Scientist: The target is a short-chain flavodoxin from Aerococcaceae: MTKALIVYASLTGNTEEAAEILGEALIYYGMEAHLKSIEQADVIDFLDYDICIVGSYTYGPGTKGELPIECQEFYKDLATIDLSEKYYMVFGSGDDFYPEWCTAVDDFCYQFQKTGAREGTPSYKFNLNPEEKEIEDLYERAKILSQNILEKE

The starting minibinder is: MRPLSPDERRRLARRAIAILARVMGVARRRRPDPEERAELREILDEIEASGADSEIFRMLAAGLEEALAQ

The two are predicted to dock like this:
């Protein structure tokens, strides 16, 4: 059974809700999904999984988006771990009122690329809380993961 | 029944995905118990009665039907 770990950082609940929906979507497509708050996670947790997922909001109402403080150690450590032959996905919430929208998502994608993991599904950026459209989008991402992993080998 | 508002649609979709996750989890090789079956039926009936029809609702309804067939 293909196993996914979703590590998430959430301030107002938006990213946590998306993590829950994505986990449920992965289950719908025949995968096992586990969720863990980033404050309780270590990058070595990913070694036990086939799919490595990070969900993060972007902090910073200023001119530049920033990683949440609670993500910074995990982000740094992620560059040091070998996740070869695994897949990754990144998602996160932002507020498109600000010019640097969802930049934490891009930052984590960059970091995952150092690990040897392959992109399992396109990253997902959404605004504020998940609604019906976002639920559909997260299910589409889980479907793509299923197709890339379960059908290919 | 009259069409659901966007917020009502969101809440119904969320209820559907929550019960599906509970009954479809990796360790669950058994049929839903009577309470789970009642909840699955209730939600499917609400989707059908409301006329909610979108890609996500069609997928959720199919999942609910599959779970009930166990």
């Amino acid at each position: 059974m293909t196993k996914a770990l979703i590590v998430y950082a959430s301030l107002t609940g938006n990213t946590e809700e998306a993590a829950e929906i994505l986990g449920e979507a992965l289950i719908y497509y025949g995968m096992e999904a586990h969720l863990k708050s980033i404050e309780q996670a270590d990058v070595i947790d990913f070694l036990d999984y086939d799919i490595c997922i990070v969900g993060s909001y972007t902090y910073g109402p200023g001119t530049k988006g920033e990683l949440p403080i609670e993500c910074q150690e995990f982000y740094k450590d992620l560059a040091t771990i070998d996740l070869s032959e695994k897949y990754y996905m990144v998602f996160g919430s932002g507020d498109d009122f600000y010019p640097e929208w969802c930049t934490a998502v891009d930052d984590f994608c960059y970091q995952f690329q150092k690990t040897g993991a392959r992109e399992g599904t396109p990253s997902y950026k959404f605004n504020l809380n998940p609604e019906e459209k976002e639920i559909e989008d997260l299910y589409e991402r889980a479907k793509i993961l299923s197709q890339n992993i379960l059908e290919k080998e | 029944m009259r069409p659901l508002s966007p917020d009502e649609r969101r809440r119904l979709a969320r209820r559907a995905i929550a019960i599906l996750a509970r009954v479809m989890g990796v360790a669950r090789r058994r049929r839903p118990d009577p309470e789970e079956r009642a909840e699955l039926r209730e939600i499917l009936d609400e989707i059908e009665a409301s006329g909610a029809d979108s890609e996500i609702f069609r997928m959720l309804a199919a999942g609910l039907e599959e779970a009930l067939a166990q």

Colleague: Every structure and every change in binding discussed here is a computational prediction, not a measurement.

Scientist: What happens with binder mutations Arg10 to Asp and Ser54 to Tyr?

Colleague: The pair greatly underperforms the starting design in silico. Originally, Arg10 in the binder's first helix forms a salt bridge with target Glu17, and Ser54 in a loop hydrogen-bonds to target Glu132. The variant cannot be placed reliably, perhaps because Asp repels this acidic patch or Tyr crowds it.

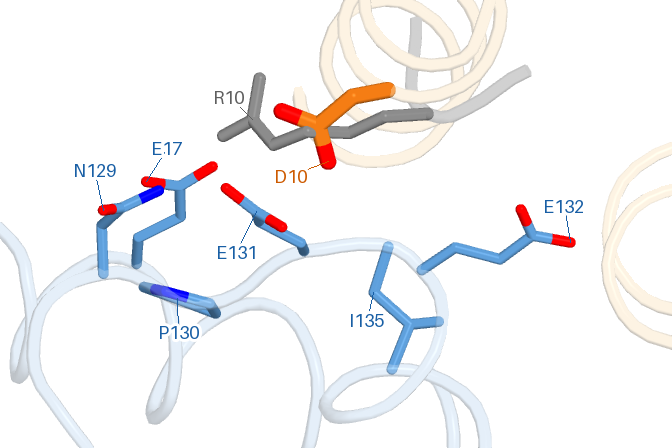
Binder Arg10 to Asp, with the old side chain gray, the new one orange, and target residues including Glu17 and Glu131 blue. Dashes in these pictures mark polar contacts in a single prediction; some don't hold up in repeat predictions, and the text doesn't count them.

Scientist: And Arg14 to Gln with Leu60 to Met?

Colleague: This underperforms by a wide margin. Binder Arg14, also in the first helix, pairs with target Glu17 and Glu20 and lies against Ile21 and Ile135, while binder Leu60 has no stable contact. No dependable complex emerges, plausibly because neutral Gln cannot form those salt bridges.

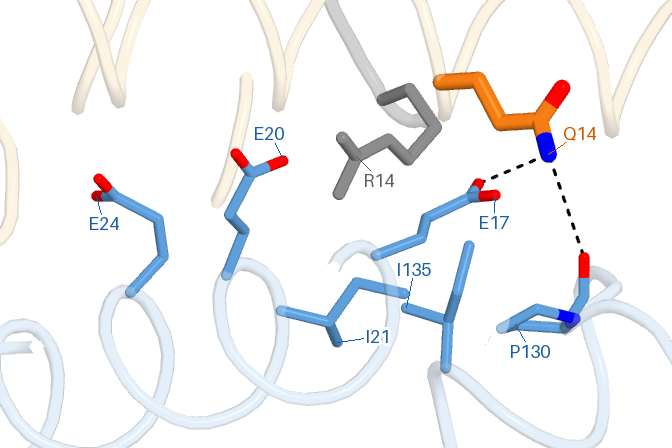
Binder Arg14 to Gln, with target Glu17, Glu20 and Ile21.

Scientist: What about Val26 to Ile and Phe57 to His?

Colleague: They underperform heavily. The binder's loop residue Val26 rests on target Met1, and Phe57 in its third helix on target Glu132. The variant's placement is uncertain, so contacts cannot explain the loss.

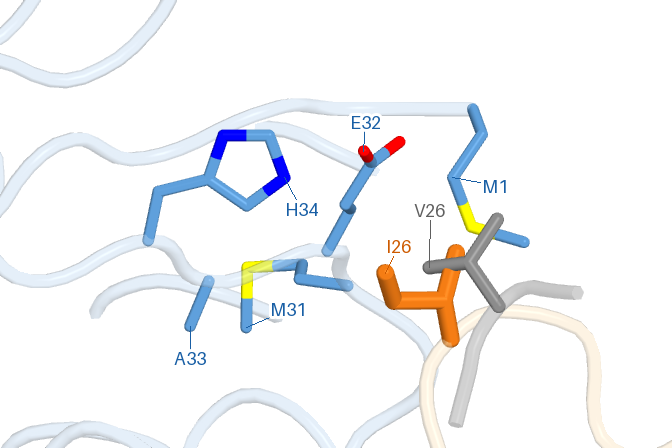
Binder Val26 to Ile, overlaid on the earlier pose, with target Met1 and Met31.

Scientist: How do Arg14 to Thr and Val26 to Leu fare?

Colleague: The variant falls far short in silico, with no trustworthy binding geometry. Thr is probably too short, as well as uncharged, to replace Arg between the target's glutamates, though Leu may contribute.

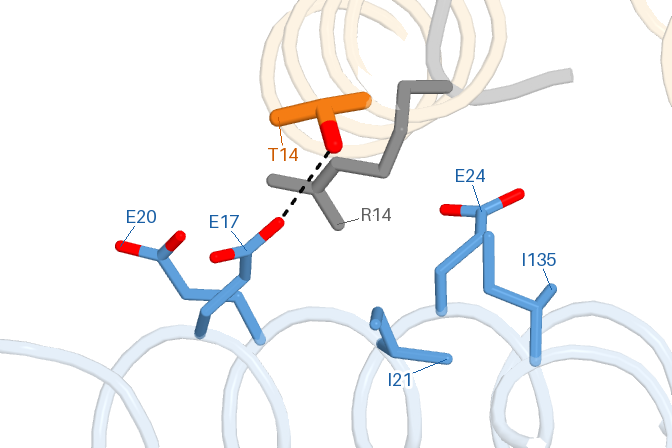
Binder Arg14 to Thr, with target Glu17, Glu20 and Ile135.

Scientist: And Arg10 to Tyr with Val26 to Pro?

Colleague: This greatly outperforms the start in silico and becomes the parent sequence. Binder Tyr10 trades the salt bridge to target Glu17 for a hydrogen bond, keeps contact with Glu131, and adds packing against Glu17, Ile21, Pro130 and Ile135. Binder Pro26 only grazes target Met1, and binder Met59 loses its backbone hydrogen bond to target Tyr28. A ring that covers nonpolar surface while offering a hydroxyl is a likely explanation, but neither mutation is tested alone.

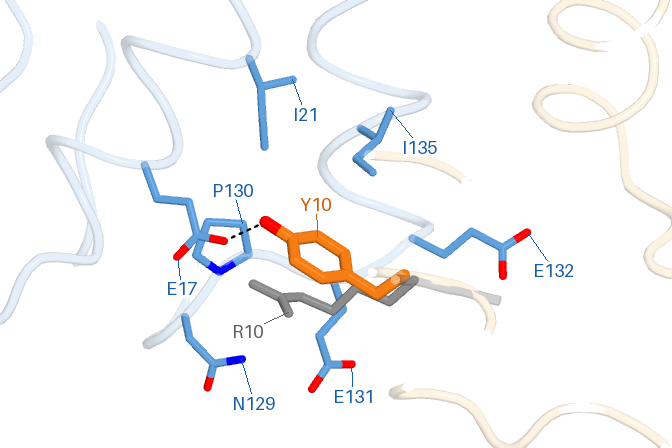
Binder Arg10 to Tyr, with target Glu17, Ile21, Pro130 and Ile135.

Scientist: From that parent, what do Arg14 to Met and Leu20 to Val do?

Colleague: They underperform it severely. Met14 touches target Glu17 and Ile21 but forms no salt bridges. Val20 gains contact with target Glu24, yet binder Ala21 loses that residue and binder Met24 loses target Tyr28. Nonpolar contact seems a poor substitute for charge pairing.

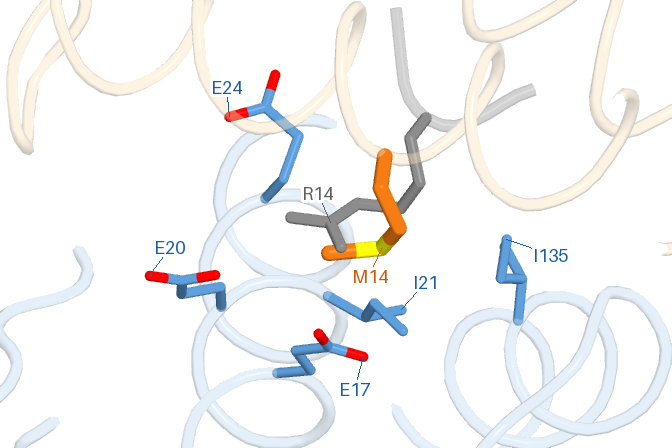
Binder Arg14 to Met, with target Glu17, Glu20 and Ile21.

Scientist: What about Pro26 to Arg with Phe57 to Met?

Colleague: The predicted loss is large. Arg26 only brushes target Ile27, and Met57 keeps little of the ring's contact with target Glu132. The binder shifts, separating its Arg14 from target Glu17 and its Met24 from target Tyr28, so the damage may extend beyond the mutated sites.

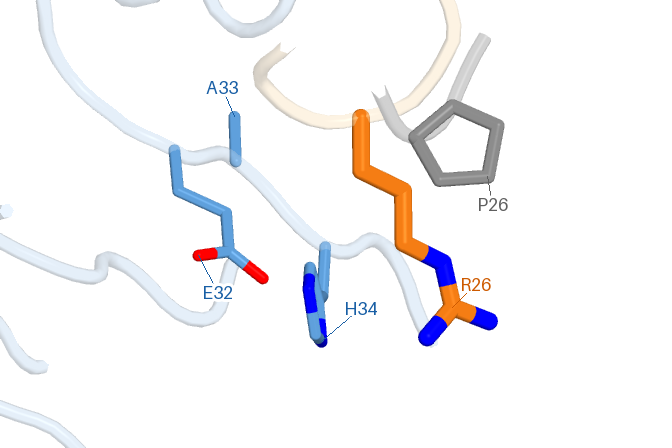
Binder Pro26 to Arg, with the old binder overlaid on the new pose beside target Glu32, Ala33 and His34.

Scientist: And the round with Arg9 to Lys and Leu20 to Trp?

Colleague: It underperforms the parent sequence. Trp20 reaches target Ile27 and Tyr28, but Lys9 loses the salt bridge to target Glu132, and binder Tyr10 and Arg14 each lose some packing. Lys retains the charge but may lack the reach of Arg.

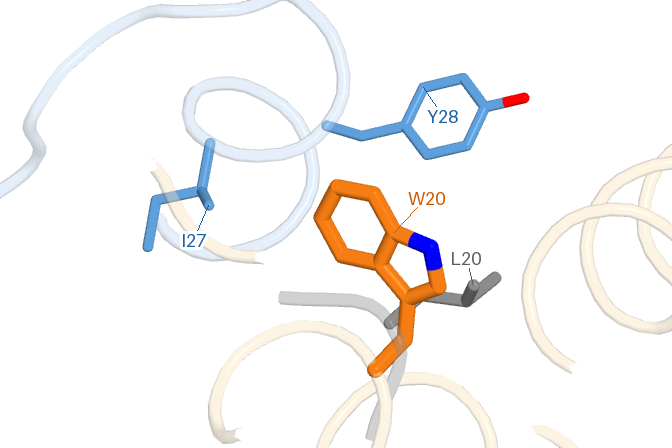
Binder Leu20 to Trp, with target Ile27 and Tyr28.

Scientist: How about Arg14 to Trp and Ile17 to Val?

Colleague: In silico, they underperform by a long way. Trp14 lies against target Glu17 and Ile21 without salt bridges, and the smaller Val17, a helical turn along, loses target Tyr139. Bulk apparently does not replace charge at position 14.

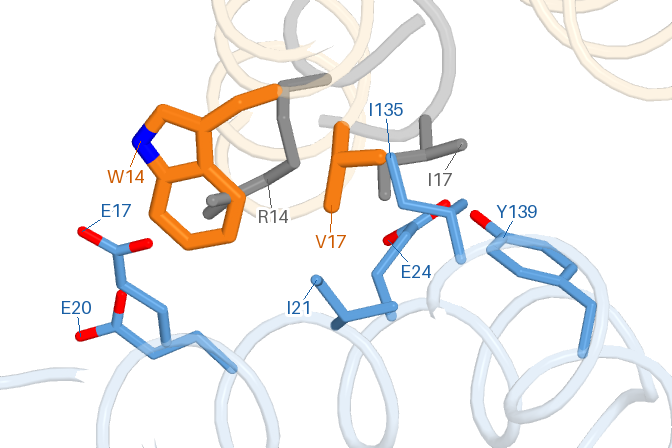
Binder Arg14 to Trp and Ile17 to Val, with target Glu17, Ile21, Glu24 and Tyr139.

Scientist: And Ile17 to Val with Met24 to Tyr?

Colleague: This outperforms the parent sequence in silico, and both mutations carry forward. Val17 keeps target Glu24 and Tyr139 but gives up Ile21, while Tyr24 meets target Tyr28, as Met did. Binder Arg14 adds a salt bridge to target Glu24 and binder Glu55 now touches target Glu136, although some packing elsewhere disappears. Aromatic contact or the extra charge pairing could explain the gain, and neither mutation earns sole credit.

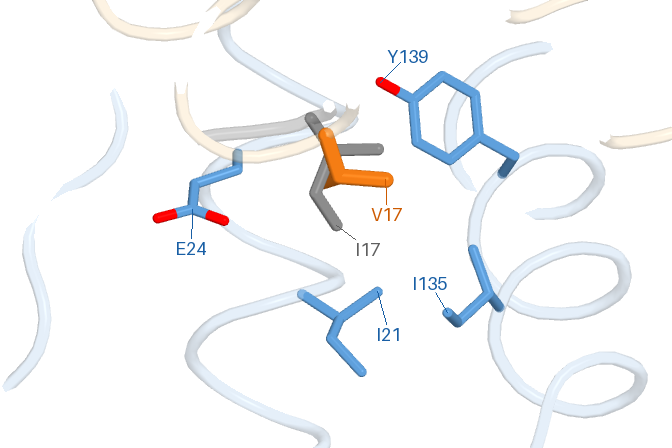
Binder Ile17 to Val, with target Ile21, Glu24 and Tyr139.

Scientist: On this parent, what of Arg14 to Met and Phe57 to Lys?

Colleague: They underperform badly, leaving no reliable placement. Met cannot pair with target Glu17, Glu20 and Glu24 as Arg does, and putting Lys where Phe met target Glu132 evidently does not compensate.

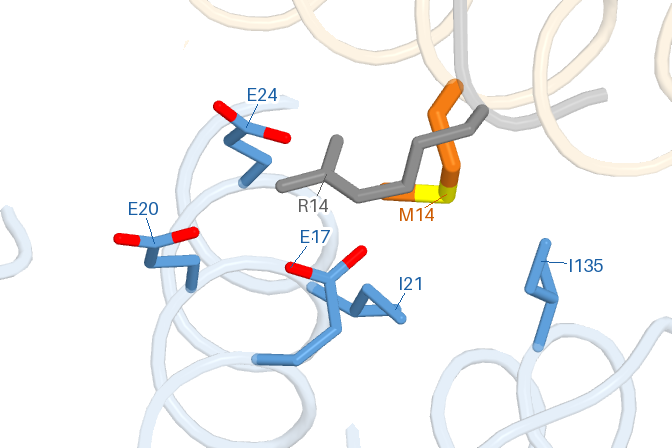
Binder Arg14 to Met, overlaid on the earlier pose, with target Glu17, Glu20 and Glu24.

Scientist: What about Tyr10 to Glu with Ala18 to Arg?

Colleague: This round greatly underperforms, and the complex is uncertain. Glu removes the ring and may repel target Glu17 and Glu131. Binder Ala18 only skims target Glu24, and any attraction Arg might offer there fails to rescue the pair.

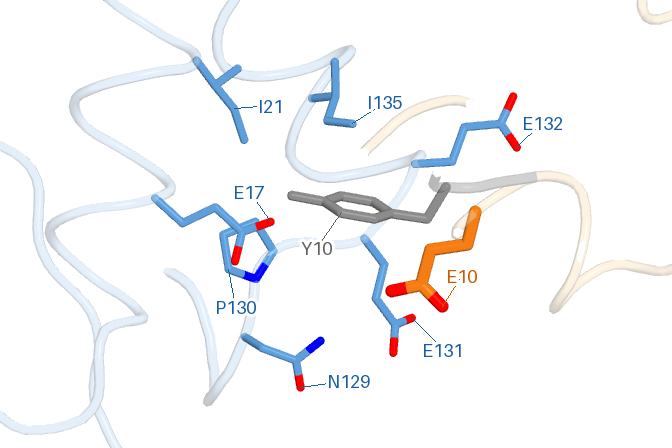
Binder Tyr10 to Glu, with target Glu17, Pro130 and Glu131.

Scientist: And Tyr24 to Leu with Gly63 to Trp?

Colleague: The parent sequence far outperforms them in silico. Leu24 still meets target Tyr28. Where Gly hardly reached, Trp63 in the third helix hydrogen-bonds to target Tyr28 and lies against it and Tyr139. However, binder Leu20 and Ile56 lose their respective contacts with those tyrosines, so Trp may displace useful packing.

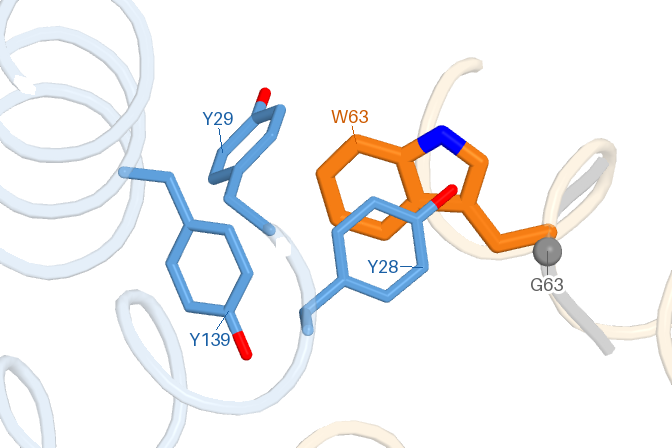
Binder Gly63 to Trp, with target Tyr28, Tyr29 and Tyr139.

Scientist: How do Arg14 to Lys and Gly63 to Arg compare?

Colleague: They underperform sharply. Lys14 keeps target Glu20 and Ile21 but loses the salt bridges to Glu17 and Glu24. Arg63 settles against target Tyr28, which binder Leu20 again loses. The broad guanidinium group of Arg14 probably spans the glutamates better than a compact amine can.

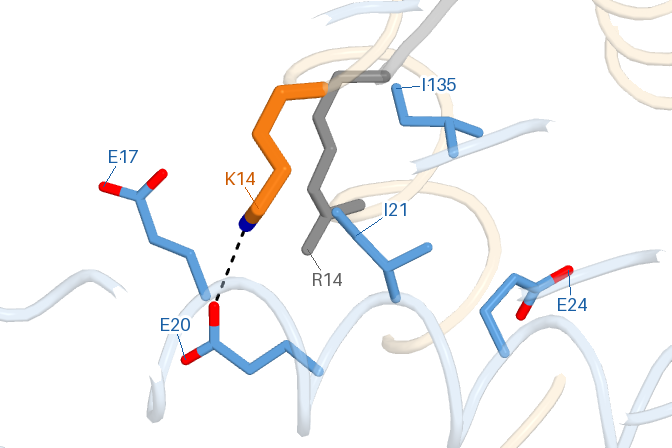
Binder Arg14 to Lys, with target Glu17, Glu20 and Glu24.

Scientist: What happens with Ala18 to Glu and Leu60 to Ile?

Colleague: The variant underperforms by a large margin and has no dependable pose. Glu18 could repel target Glu24. Binder Leu60 only grazes target Tyr139, so the role of Ile is unclear.

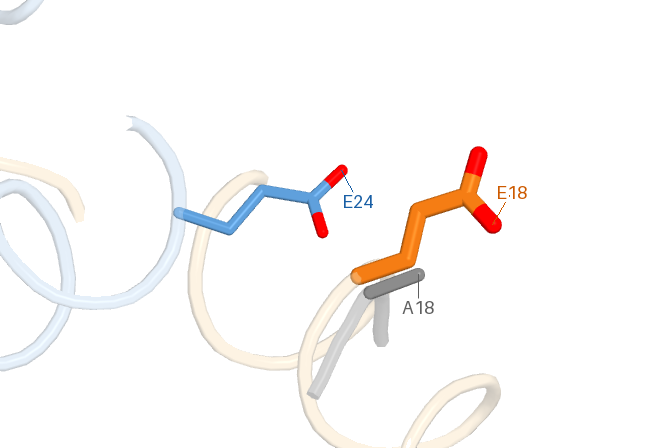
Binder Ala18 to Glu, overlaid on the earlier pose, with target Glu24.

Scientist: And Tyr10 to Phe with Leu60 to Tyr?

Colleague: These greatly underperform in silico, with the binder's position unresolved. Phe lacks the hydroxyl for hydrogen bonding to target Glu17, but the larger Tyr60 might also disturb packing near target Tyr139.

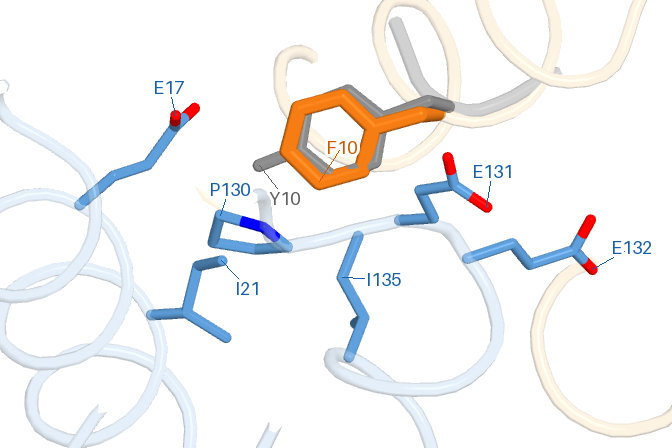
Binder Tyr10 to Phe, with target Glu17, Pro130 and Ile135.

Scientist: Which design is best overall?

Colleague: The one carrying Arg10 to Tyr, Ile17 to Val, Met24 to Tyr and Val26 to Pro. It far outperforms the start in silico, and its interface is confidently predicted: MRPLSPDERYRLARRAVAILARVYGPARRRRPDPEERAELREILDEIEASGADSEIFRMLAAGLEEALAQ

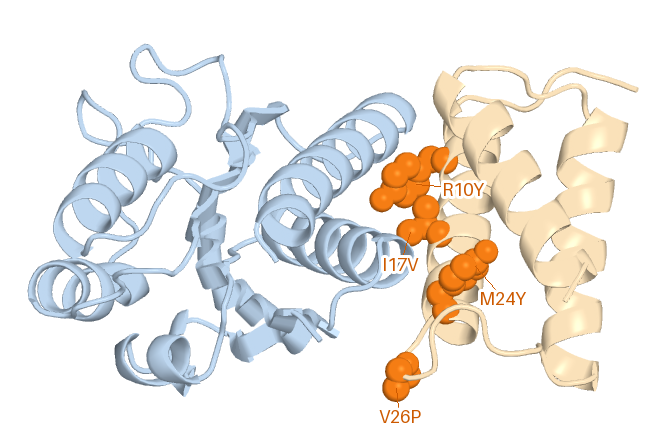
The final complex, with the target pale blue, the binder pale orange, and side chains that differ from the start as orange spheres.

Scientist: So what does this target want from a binder?

Colleague: The predictions favor a first helix that matches the target's glutamates while covering the nonpolar surface between them. That means Arg14 facing target Glu17, Glu20 and Glu24, Arg9 paired with target Glu132, and Tyr10 offering a hydroxyl to target Glu17 and a ring to Pro130 and Ile135. Further along, binder Val17 and Ala21 fit against target Glu24, and binder Leu20 and Tyr24 cover target Tyr28.

In and just before the binder's third helix, Ser54 supplies a hydrogen bond and Phe57 a ring for target Glu132. Nonpolar Ile56 and Met59 meet target Tyr139, with Ile56 also covering target Ile135.

The predictions argue against replacing Arg14, even with Lys, putting acids at binder positions 10 or 18, and adding bulk at 63. Changes at 57 and 60 also appear only in underperforming variants. Because the mutations all come in pairs, these preferences are inferences, best supported for Arg14.